The binder covers a patch of the phosphocarrier protein HPr from Planctomycetota where methionine and leucine side chains project from helices, bordered by a strand and by loops with exposed backbone. The binder is an antibody Fv. All structures and binding effects described here are computed, and none is measured.

Target sequence: MAEVREIHLELKNEDGLHMRPATLFTELATRFRSKIEVSHKDFVADGKSIMHILMLGAGPGAKLKITASGEDAEDAINAIHDLVAVKMFDLSQEQQ

Starting Fv: VH: QITLKESGPTLVKPTQTLTLTCTFSGFSLSTKLVVDSWIRQPPGKALEWLASIYGNDNKYYNPSLKSRLTVTKDTSKNQVVLTMTNMDPVDTATYYCARLDESESEYWGQGTLVTVSS VL: DIQMTQSPSSLSTSVGDRVTITCRASQDFDKYFAWYQQKPGKAPKLLIYDTSKLQSGVASRFSGSGSGTDFTFTISSLQPEDVATYFCQQWSYDGITFGQGTKLEIK

This is the structural model for those sequences.
């Protein structure tokens, strides 16, 4: 059964969801089979499309709704929460 | 299909302000994700991005030109407007507008040559 | 500040030949990368986006690849209508920059 998971996040990193954070987001989202959607102020982006993510124009303080739909939706949302809210797109401390 | 047309003066004197308008026709009313951009190309030279305006009204400018540029949109007229202050002969170029829409399709106007000369 | 260096600046080759054009970024950044074709007196036309994705309506003889600082555009078998100038483009943290172009001719 396909599952749906949803989270609401506020971007707290200095750069928001622009170039490098956008790349990191789409690379992570692409690892999952679930459909990933990112919404900002009624603008909906495919979370696996770098062009859509960039077109959101989501800066610092933007409030996002992120949905995942599919068999791995819970794993996808947990990973996205970790990237966005916990690490705030700072992967410099990743294990080698 | 969607077409774009640049309009404005073709001859501008040094120090004057250039105002260019991009008018969209055949536009789909369902496009929420959109980025409209102004790009210029001096004769025989590379393309240079000037400014972009997003569907949510976010604006980004080429850092080397930012103090001279303003981009706005008028959704009621289906227009995007570029203003560039303090024009100089080195700003002589063909000016293009372009739209990237949510289907990842990109559309360009035909371009307009702006000559900056005394 | 990211600079794009295209190579070669011009190329003259024969119909049916494989054409390769490269673009090098001045620093490694994860980025959006695209390739454009421009014919004299015309606006640029997007051919390849997101490094390797073919734009709708573009012939399959065109392709793109790359990562890091090095990106490649290929025409598998040159056709007469492919005579044009080709530009790379990146869309990254500092905005949008274009390469200086490669003029492609048939000898």
């Amino acid at each position: 059964m396909a599952e749906v998971r949803e989270i609401h996040l506020e971007l707290k990193n200095e750069d928001g969801l622009h170039m490098r954070p956008a790349t990191l987001f789409t690379e992570l989202a692409t690892r999952f089979r679930s459909k990933i959607e990112v919404s900002h102020k009624d603008f909906v982006a495919d979370g696996k499309s770098i062009m859509h993510i960039l077109m959101l124009g989501a800066g610092p303080g933007a409030k996002l709704k992120i949905t995942a739909s599919g068999e791995d939706a819970e794993d996808a949302i947990n990973a996205i929460h970790d990237l966005v809210a916990v690490k705030m797109f700072d992967l410099s401390q990743e294990q080698q | 299909q969607i077409t774009l047309k640049e309009s404005g003066p073709t001859l501008v004197k040094p120090t004057q302000t250039l105002t260019l308008t991009c008018t969209f026709s055949g536009f789909s009313l369902s496009t929420k994700l959109v980025v409209d951009s102004w790009i210029r190309q001096p004769p025989g030279k590379a393309l240079e991005w000037l400014a972009s305006i997003y569907g949510n009204d976010n604006k980004y400018y080429n850092p080397s030109l930012k103090s001279r540029l303003t981009v706005t949109k008028d959704t009621s007229k289906n227009q995007v407007v570029l203003t560039m202050t303090n024009m100089d002969p080195v700003d002589t170029a063909t000016y293009y507008c372009a739209r990237l829409d949510e289907s990842e399709s990109e559309y360009w106007g035909q371009g307009t040559l702006v000559t900056v000369s005394s | 500040d990211i600079q794009m260096t295209q190579s070669p600046s011009s190329l003259s080759t024969s119909v049916g030949d494989r054409v390769t054009i490269t673009c090098r970024a001045s620093q490694d950044f994860d980025k959006y990368f695209a390739w454009y074709q421009q014919k004299p007196g015309k606006a640029p036309k997007l051919l390849i986006y997101d490094t390797s994705k073919l734009q709708s309506g573009v012939a399959s003889r065109f392709s793109g690849s790359g990562s890091g600082t090095d990106f490649t555009f290929t025409i598998s078998s040159l056709q007469p209508e492919d005579v044009a100038t080709y530009f790379c483009q990146q869309w990254s943290y500092d905005g949008i920059t274009f390469g200086q172009g490669t003029k492609l001719e048939i000898k």

Numbering runs sequentially along each chain. Binder residues are marked heavy or light, and unmarked residues belong to the target. At the outset, heavy Leu33, heavy Val35, heavy Tyr54 and heavy Leu100 gather around Met55, while the light chain reaches Met19, Met51 and Leu54. Each variant is built on, and compared with, the best design so far, called the incumbent.

Provided heavy N58V and light Y32F are present together, the hold on the target is predicted to tighten. In CDR-H2, heavy Val58 trades a hydrogen bond to the Gly57 backbone for packing against Lys41 and Gly57. In CDR-L1, light Phe32 keeps Met51 and adds Met19 and Leu54. Less polar side chains may suit these surfaces, though neither substitution can be credited alone. Both are carried forward.

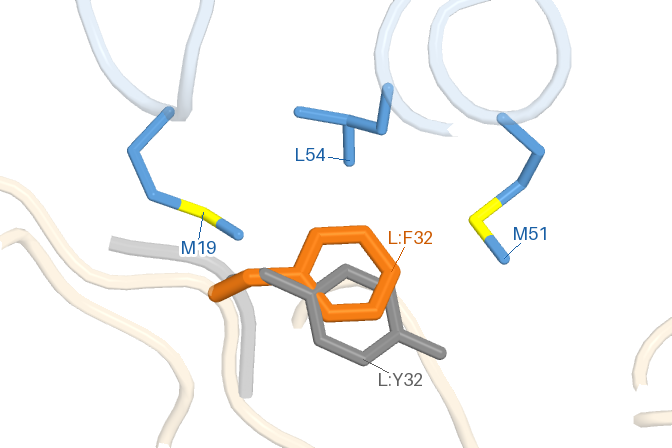
Light Y32F beside Met19, Met51 and Leu54, with the old binder laid onto the new pose, the old side chain gray, the new one orange and target residues blue. Each close-up shows one of several predicted models, with close polar atoms joined by dashes; a bond that most other predictions lack is treated as absent in the text.

Light Y49I is predicted to be neutral for binding. This framework position touches Met51 as either tyrosine or isoleucine, suggesting that the contact needs no aromatic ring. The incumbent stays.

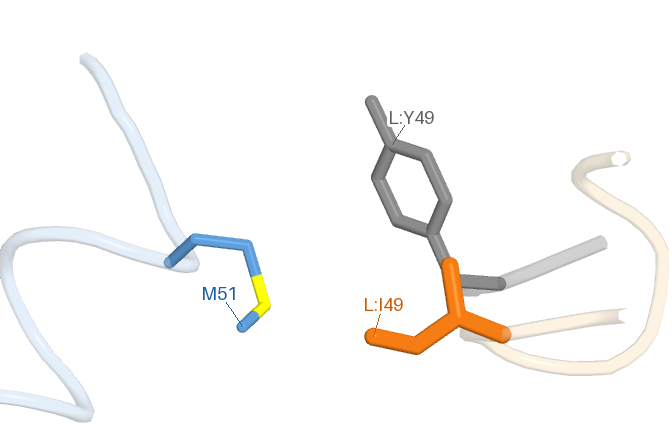
Light Y49I beside Met51.

Against the incumbent, light F32L with light Y93P is computed to be about equivalent. Light Leu32 keeps Met19 and Leu54 but loses Met51, and light Pro93 in CDR-L3 keeps His18 but loses Asp15. Smaller nonpolar residues apparently preserve enough of the packing. Neither is adopted.

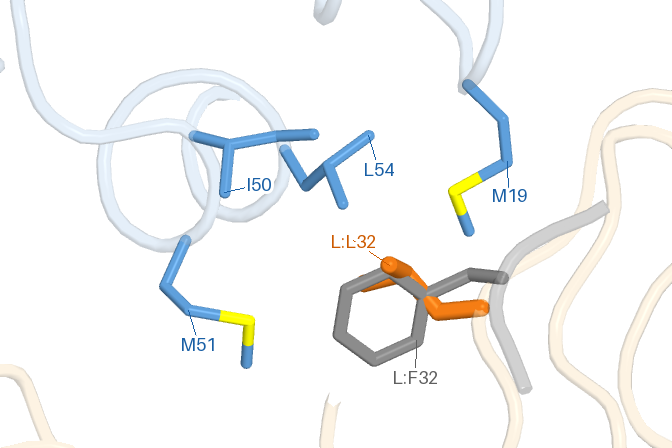
Light F32L with Met19, Ile50, Met51 and Leu54.

With heavy Y54P in place, the hold is expected to loosen. The CDR-H2 tyrosine lies across Met55, Leu56 and Gly57, whereas proline reaches only Gly57, and heavy Tyr60 loses its hydrogen bond to the Gly57 backbone. Proline probably uncovers the end of the target helix and may also distort the binder loop.

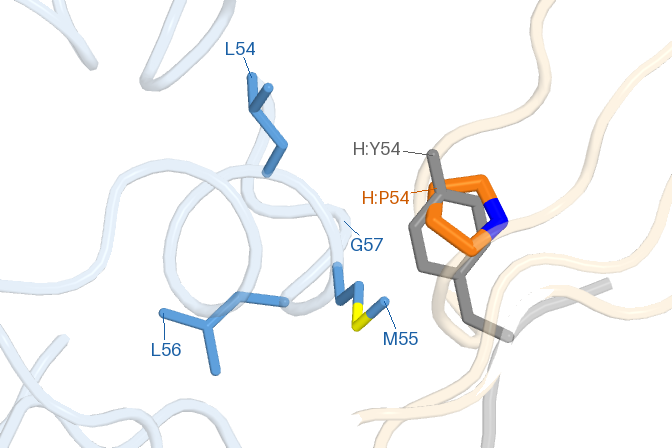
Heavy Y54P with Leu54, Met55, Leu56 and Gly57.

Light K31F is a predicted gain for binding. The CDR-L1 lysine only grazes Met19, and phenylalanine makes no persistent target contact, so direct packing does not explain the result. Met19 changes partners, leaving light Phe32 and light Trp91 for light Phe29, light Ser92 and light Tyr93, which suggests an indirect effect on the loops. This variant becomes the incumbent.

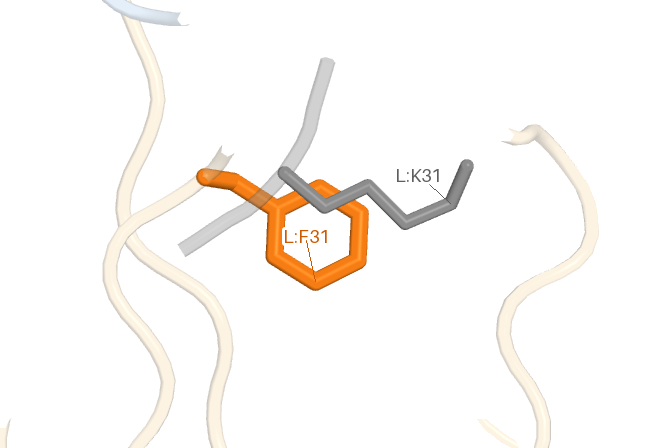
Light K31F, with no target residue near enough to be drawn.

Relative to the incumbent, heavy L33V with light D30Y is computed to be far worse. Heavy Leu33 in CDR-H1 spans Val44, Ala45, His52 and Met55, while the shorter valine meets only Phe43 and Met55. Light Tyr30 gives up the aspartate's contact with Arg20 and finds no lasting replacement. The backbone hydrogen bond from heavy Glu102 to His52 also disappears. Either substitution could contribute, and both are discarded.

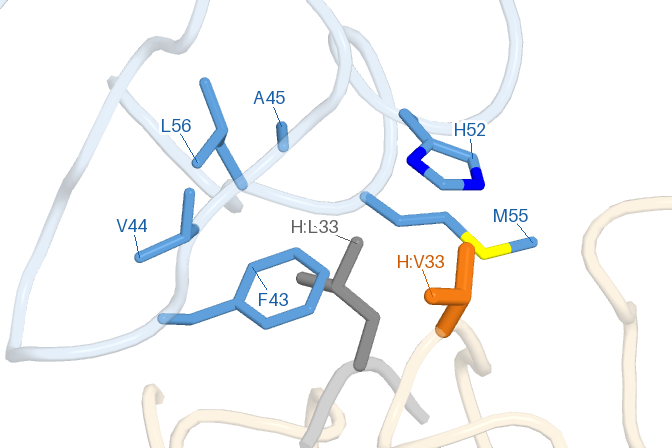
Heavy L33V with Phe43, Val44, Ala45, His52, Met55 and Leu56.

When heavy V58D and heavy E102S are both present, the modelled hold loosens. Heavy Asp58 forms a salt bridge with Lys41 in place of packing on Lys41 and Gly57, and heavy Tyr60 loses its bond to Gly57. In CDR-H3, heavy Ser102 keeps the backbone hydrogen bond to His52 but no longer rests against that residue. The new charge pair seems insufficient to repay these losses.

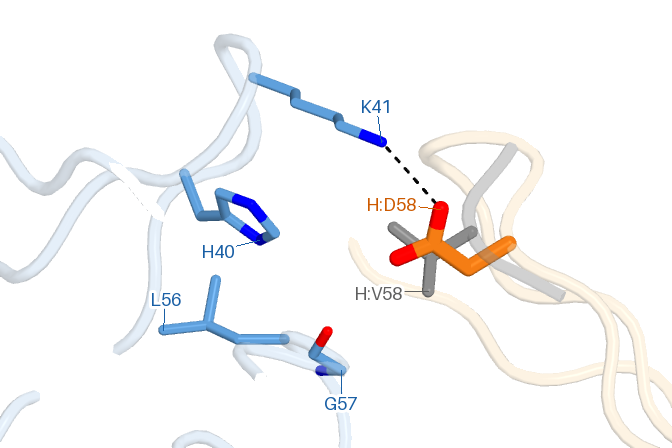
Heavy V58D with His40, Lys41, Leu56 and Gly57.

Heavy L33T is a predicted loss for binding. Threonine retains His52 and Met55 but releases Val44 and Ala45. Heavy Tyr54 also loses Leu56, and light Tyr49 loses Met51. In this incumbent, the reach of leucine appears to support packing that a shorter, more polar residue cannot maintain.

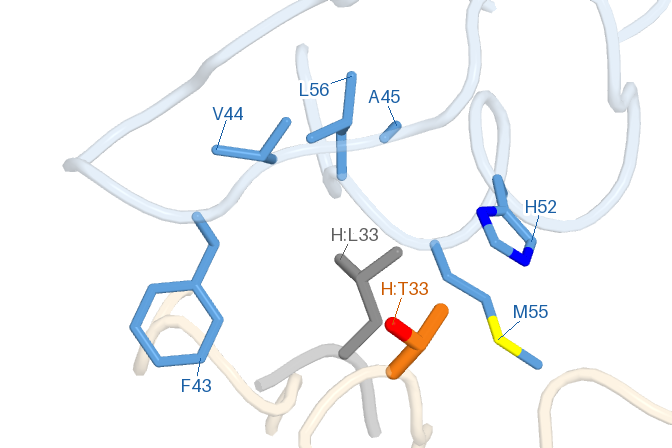
Heavy L33T with Phe43, Val44, Ala45, His52, Met55 and Leu56.

Compared with the incumbent, heavy D101M with light Y93D is computed to be worse. Heavy position 101 only brushes Met55 in either form. Light Asp93 keeps the packing on His18 and Met19 and adds hydrogen bonds to His18 and the Met19 backbone, but light Phe29 and light Ser92 lose Met19. The cost may lie in partly burying a charge or in altering CDR-H3; the pair does not distinguish these.

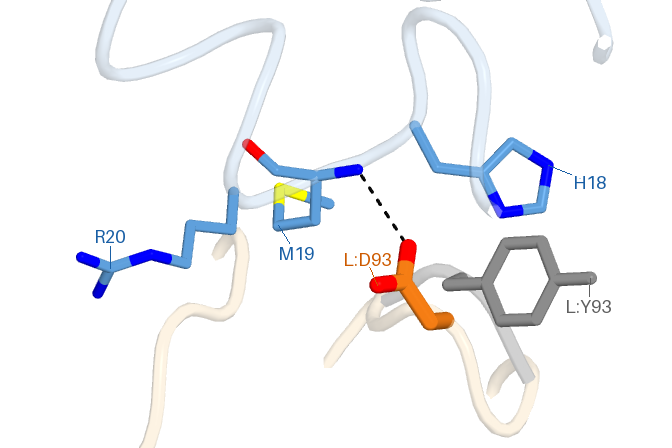
Light Y93D with His18, Met19 and Arg20, the old binder laid onto the new pose.

With heavy L33V as the only substitution, the hold is predicted to loosen. Valine keeps Met55 but loses Val44, Ala45 and His52, again suggesting that this incumbent benefits from the longer side chain. The penalty is smaller than when light D30Y accompanies it, implying that the tyrosine adds harm in that pair.

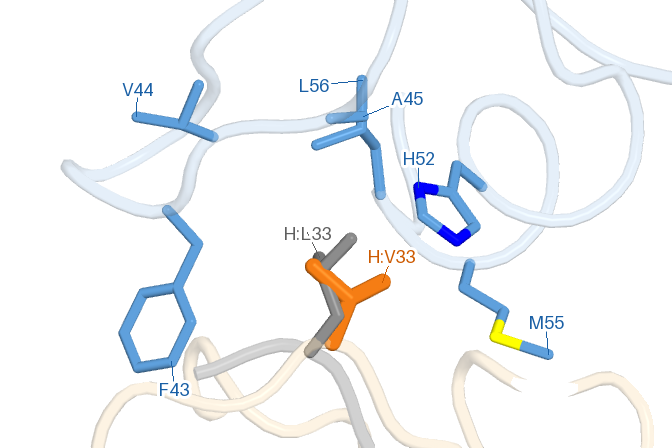
Heavy L33V amid Phe43, Val44, Ala45, His52, Met55 and Leu56.

Heavy E104L with light F32Y is neutral for predicted binding. In CDR-H3, heavy Leu104 gives up the glutamate's hydrogen bond to Ser49 and stays against Met51. Light Tyr32 also keeps Met51, exchanging Leu54 for Met19. The Ser49 bond looks dispensable, although opposing effects could cancel. The incumbent is retained.

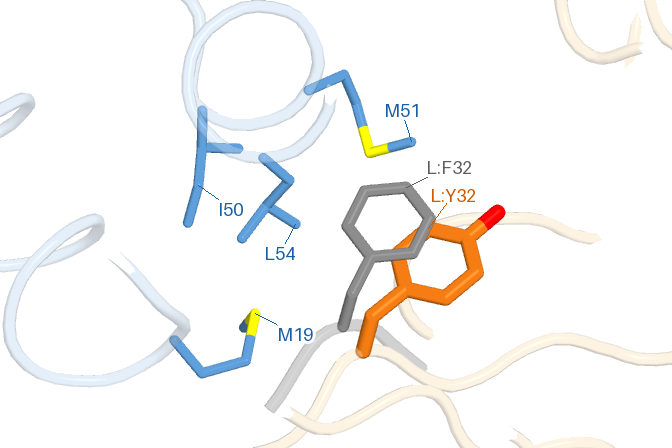
Light F32Y with Met19, Ile50, Met51 and Leu54.

Against the incumbent, heavy E104W is computed to be better. Tryptophan likewise forgoes the Ser49 bond and lies on Met51, where its broad ring may cover the methionine more fully than glutamate or leucine does. Distant adjustments could also matter: light Asp30 gains a hydrogen bond to the Arg20 backbone while approaching the like-charged Asp15, and heavy Leu33 leaves Val44 and Ala45. The substitution is carried forward.

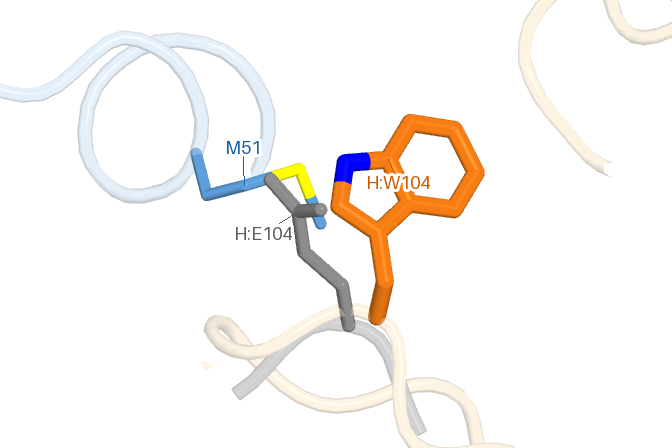
Heavy E104W beside Met51, the old binder laid onto the new pose.

Provided light F32A is the only change, the hold is expected to stay about the same. Alanine keeps Met19 but loses His18 and Leu54. Light Trp91 picks up Leu54, which may compensate for the missing ring. The incumbent keeps its phenylalanine.

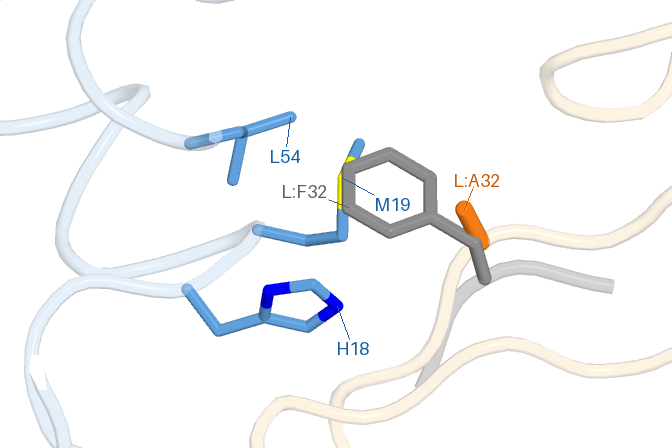
Light F32A with His18, Met19 and Leu54.

Heavy N56M is a setback for predicted binding. The CDR-H2 asparagine hydrogen-bonds to the backbones of His40 and Leu56 and packs against Lys41 and Phe43. Methionine retains only Phe43, the pose shifts, and heavy Tyr54 loses Met55 and Gly57. The short amide probably locates this loop through polar bonds that methionine cannot reproduce.

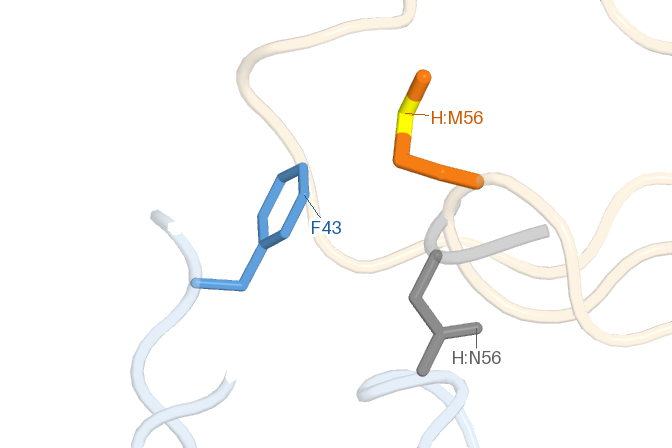
Heavy N56M beside Phe43, the old binder laid onto the new pose.

Relative to the incumbent, light W91T is computed to be worse. The backbone hydrogen bond from this CDR-L3 position to His18 survives, but packing on His18 does not, and light Phe32 loses His18 and Leu54. The indole seems both to cover the histidine and to support neighbouring contacts.

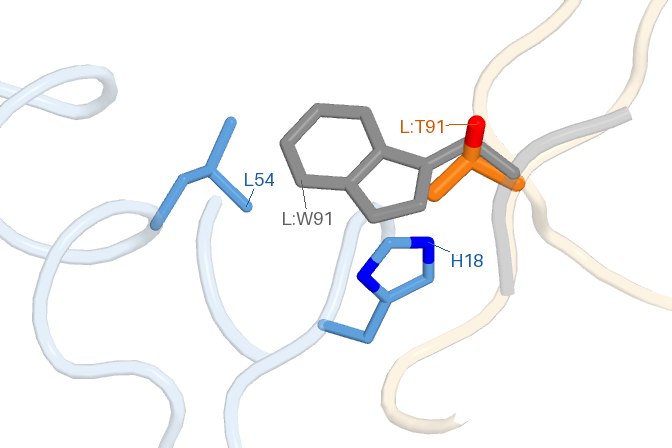
Light W91T with His18 and Leu54.

Heavy L100E with heavy E102V is a predicted loss for binding. Both CDR-H3 positions broaden their contacts: heavy Glu100 adds Met51 to Met55, and heavy Val102 adds both methionines to His52. The extent of contact therefore does not explain the outcome. A carboxylate against nonpolar methionines is a plausible cost, although it is not tested alone.

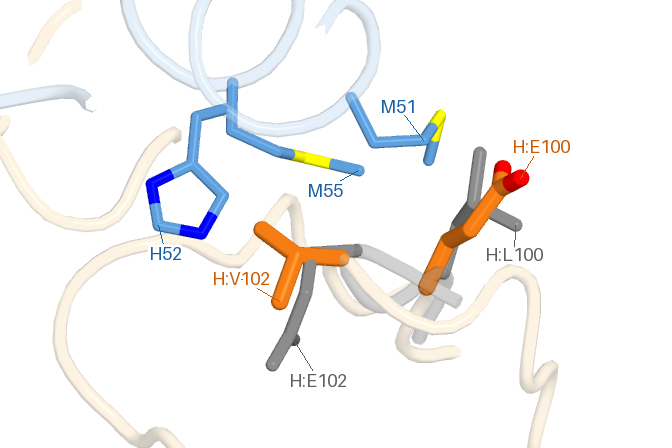
Heavy L100E and heavy E102V with Met51, His52 and Met55.

Compared with the incumbent, heavy V34L with heavy V58Y is computed to be far worse. Heavy position 34 scarcely meets Met55 before or after. Heavy Tyr58 keeps Gly57 but leaves Lys41 for His18 and Gly59, and the pose shifts. Hydrogen bonds from heavy Asn56 to the His40 backbone and from heavy Tyr60 to the Gly57 backbone are lost. Added bulk at either substituted position may displace CDR-H2.

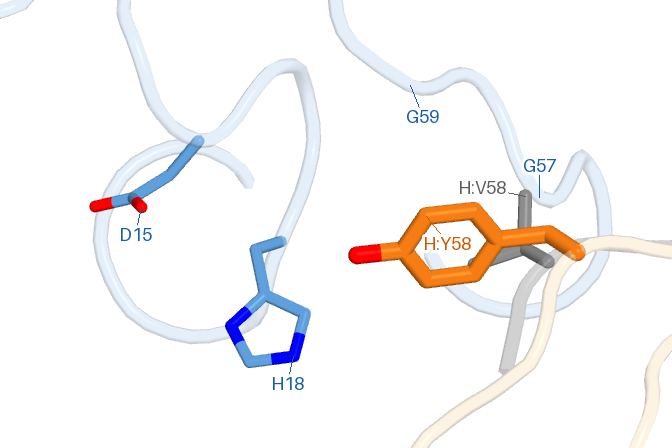
Heavy V58Y with Asp15, His18, Gly57 and Gly59, the old binder laid onto the new pose.

With heavy L33T and light F29T together, the hold is predicted to tighten. Heavy Thr33 keeps His52 and exchanges Met55 for Phe43, and heavy Glu102 gains a hydrogen bond to His52. Light position 29 has no persistent target contact in either form. Heavy L33T alone is unfavorable in the earlier background, but here leucine has already left Val44 and Ala45, so shortening it may cost less. Light F29T could also act indirectly. Both are kept.

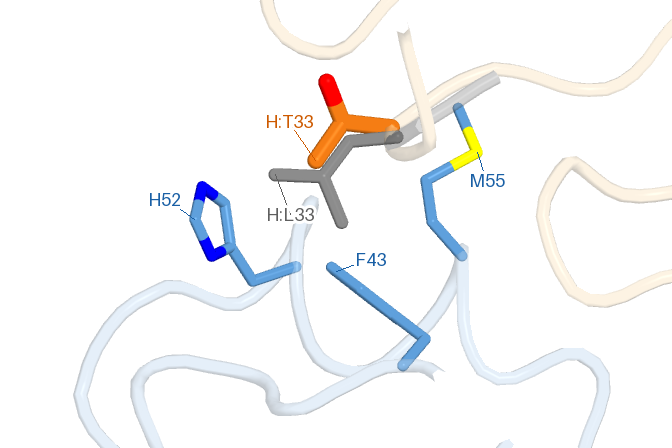
Heavy L33T with Phe43, His52 and Met55.

This last variant is the best overall, combining heavy L33T, N58V and E104W with light F29T, K31F and Y32F. It is predicted to bind far better than the starting Fv, and its interface is modelled with confidence.

Final Fv: VH: QITLKESGPTLVKPTQTLTLTCTFSGFSLSTKTVVDSWIRQPPGKALEWLASIYGNDVKYYNPSLKSRLTVTKDTSKNQVVLTMTNMDPVDTATYYCARLDESWSEYWGQGTLVTVSS VL: DIQMTQSPSSLSTSVGDRVTITCRASQDTDFFFAWYQQKPGKAPKLLIYDTSKLQSGVASRFSGSGSGTDFTFTISSLQPEDVATYFCQQWSYDGITFGQGTKLEIK

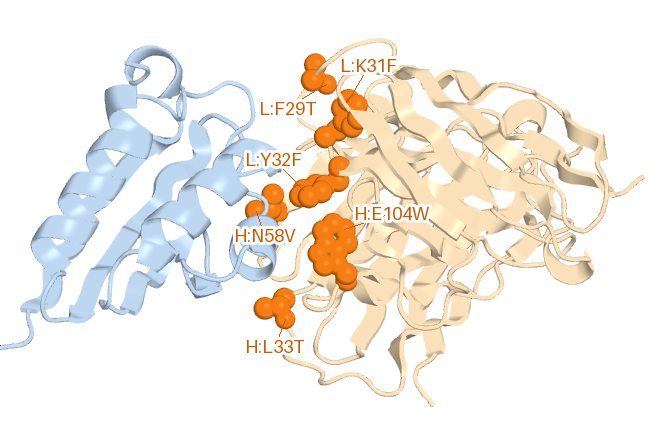
The final complex, with the target pale blue, the binder pale orange and side chains that differ from the start as orange spheres.

The predictions favor nonpolar cover for the target's helical methionines: heavy Trp104 on Met51, and heavy Val35, heavy Tyr54 and heavy Leu100 around Met55. Beside this patch they favor hydrogen bonds to exposed backbone, from the amide of heavy Asn56 to His40 and Leu56 and from heavy Tyr60 to Gly57 and Gly59, with a compact nonpolar residue at heavy position 58. A large aromatic at light position 91 suits His18. Heavy position 33 depends on context, with leucine preferred while it reaches Val44 and Ala45, and threonine accommodated alongside heavy Trp104 and light Thr29. Light positions 32 and 49 tolerate smaller nonpolar residues, and CDR-L1 can matter even where it makes no steady contact.

The predictions disfavor proline at heavy position 54, methionine in place of the heavy Asn56 amide and threonine in place of the light Trp91 ring. On the weaker evidence of paired substitutions, they also disfavor an acidic or bulky residue at heavy position 58, an acid at heavy position 100 and tyrosine at light position 30. A new salt bridge or hydrogen bond appears to offer little when the surrounding packing is lost with it.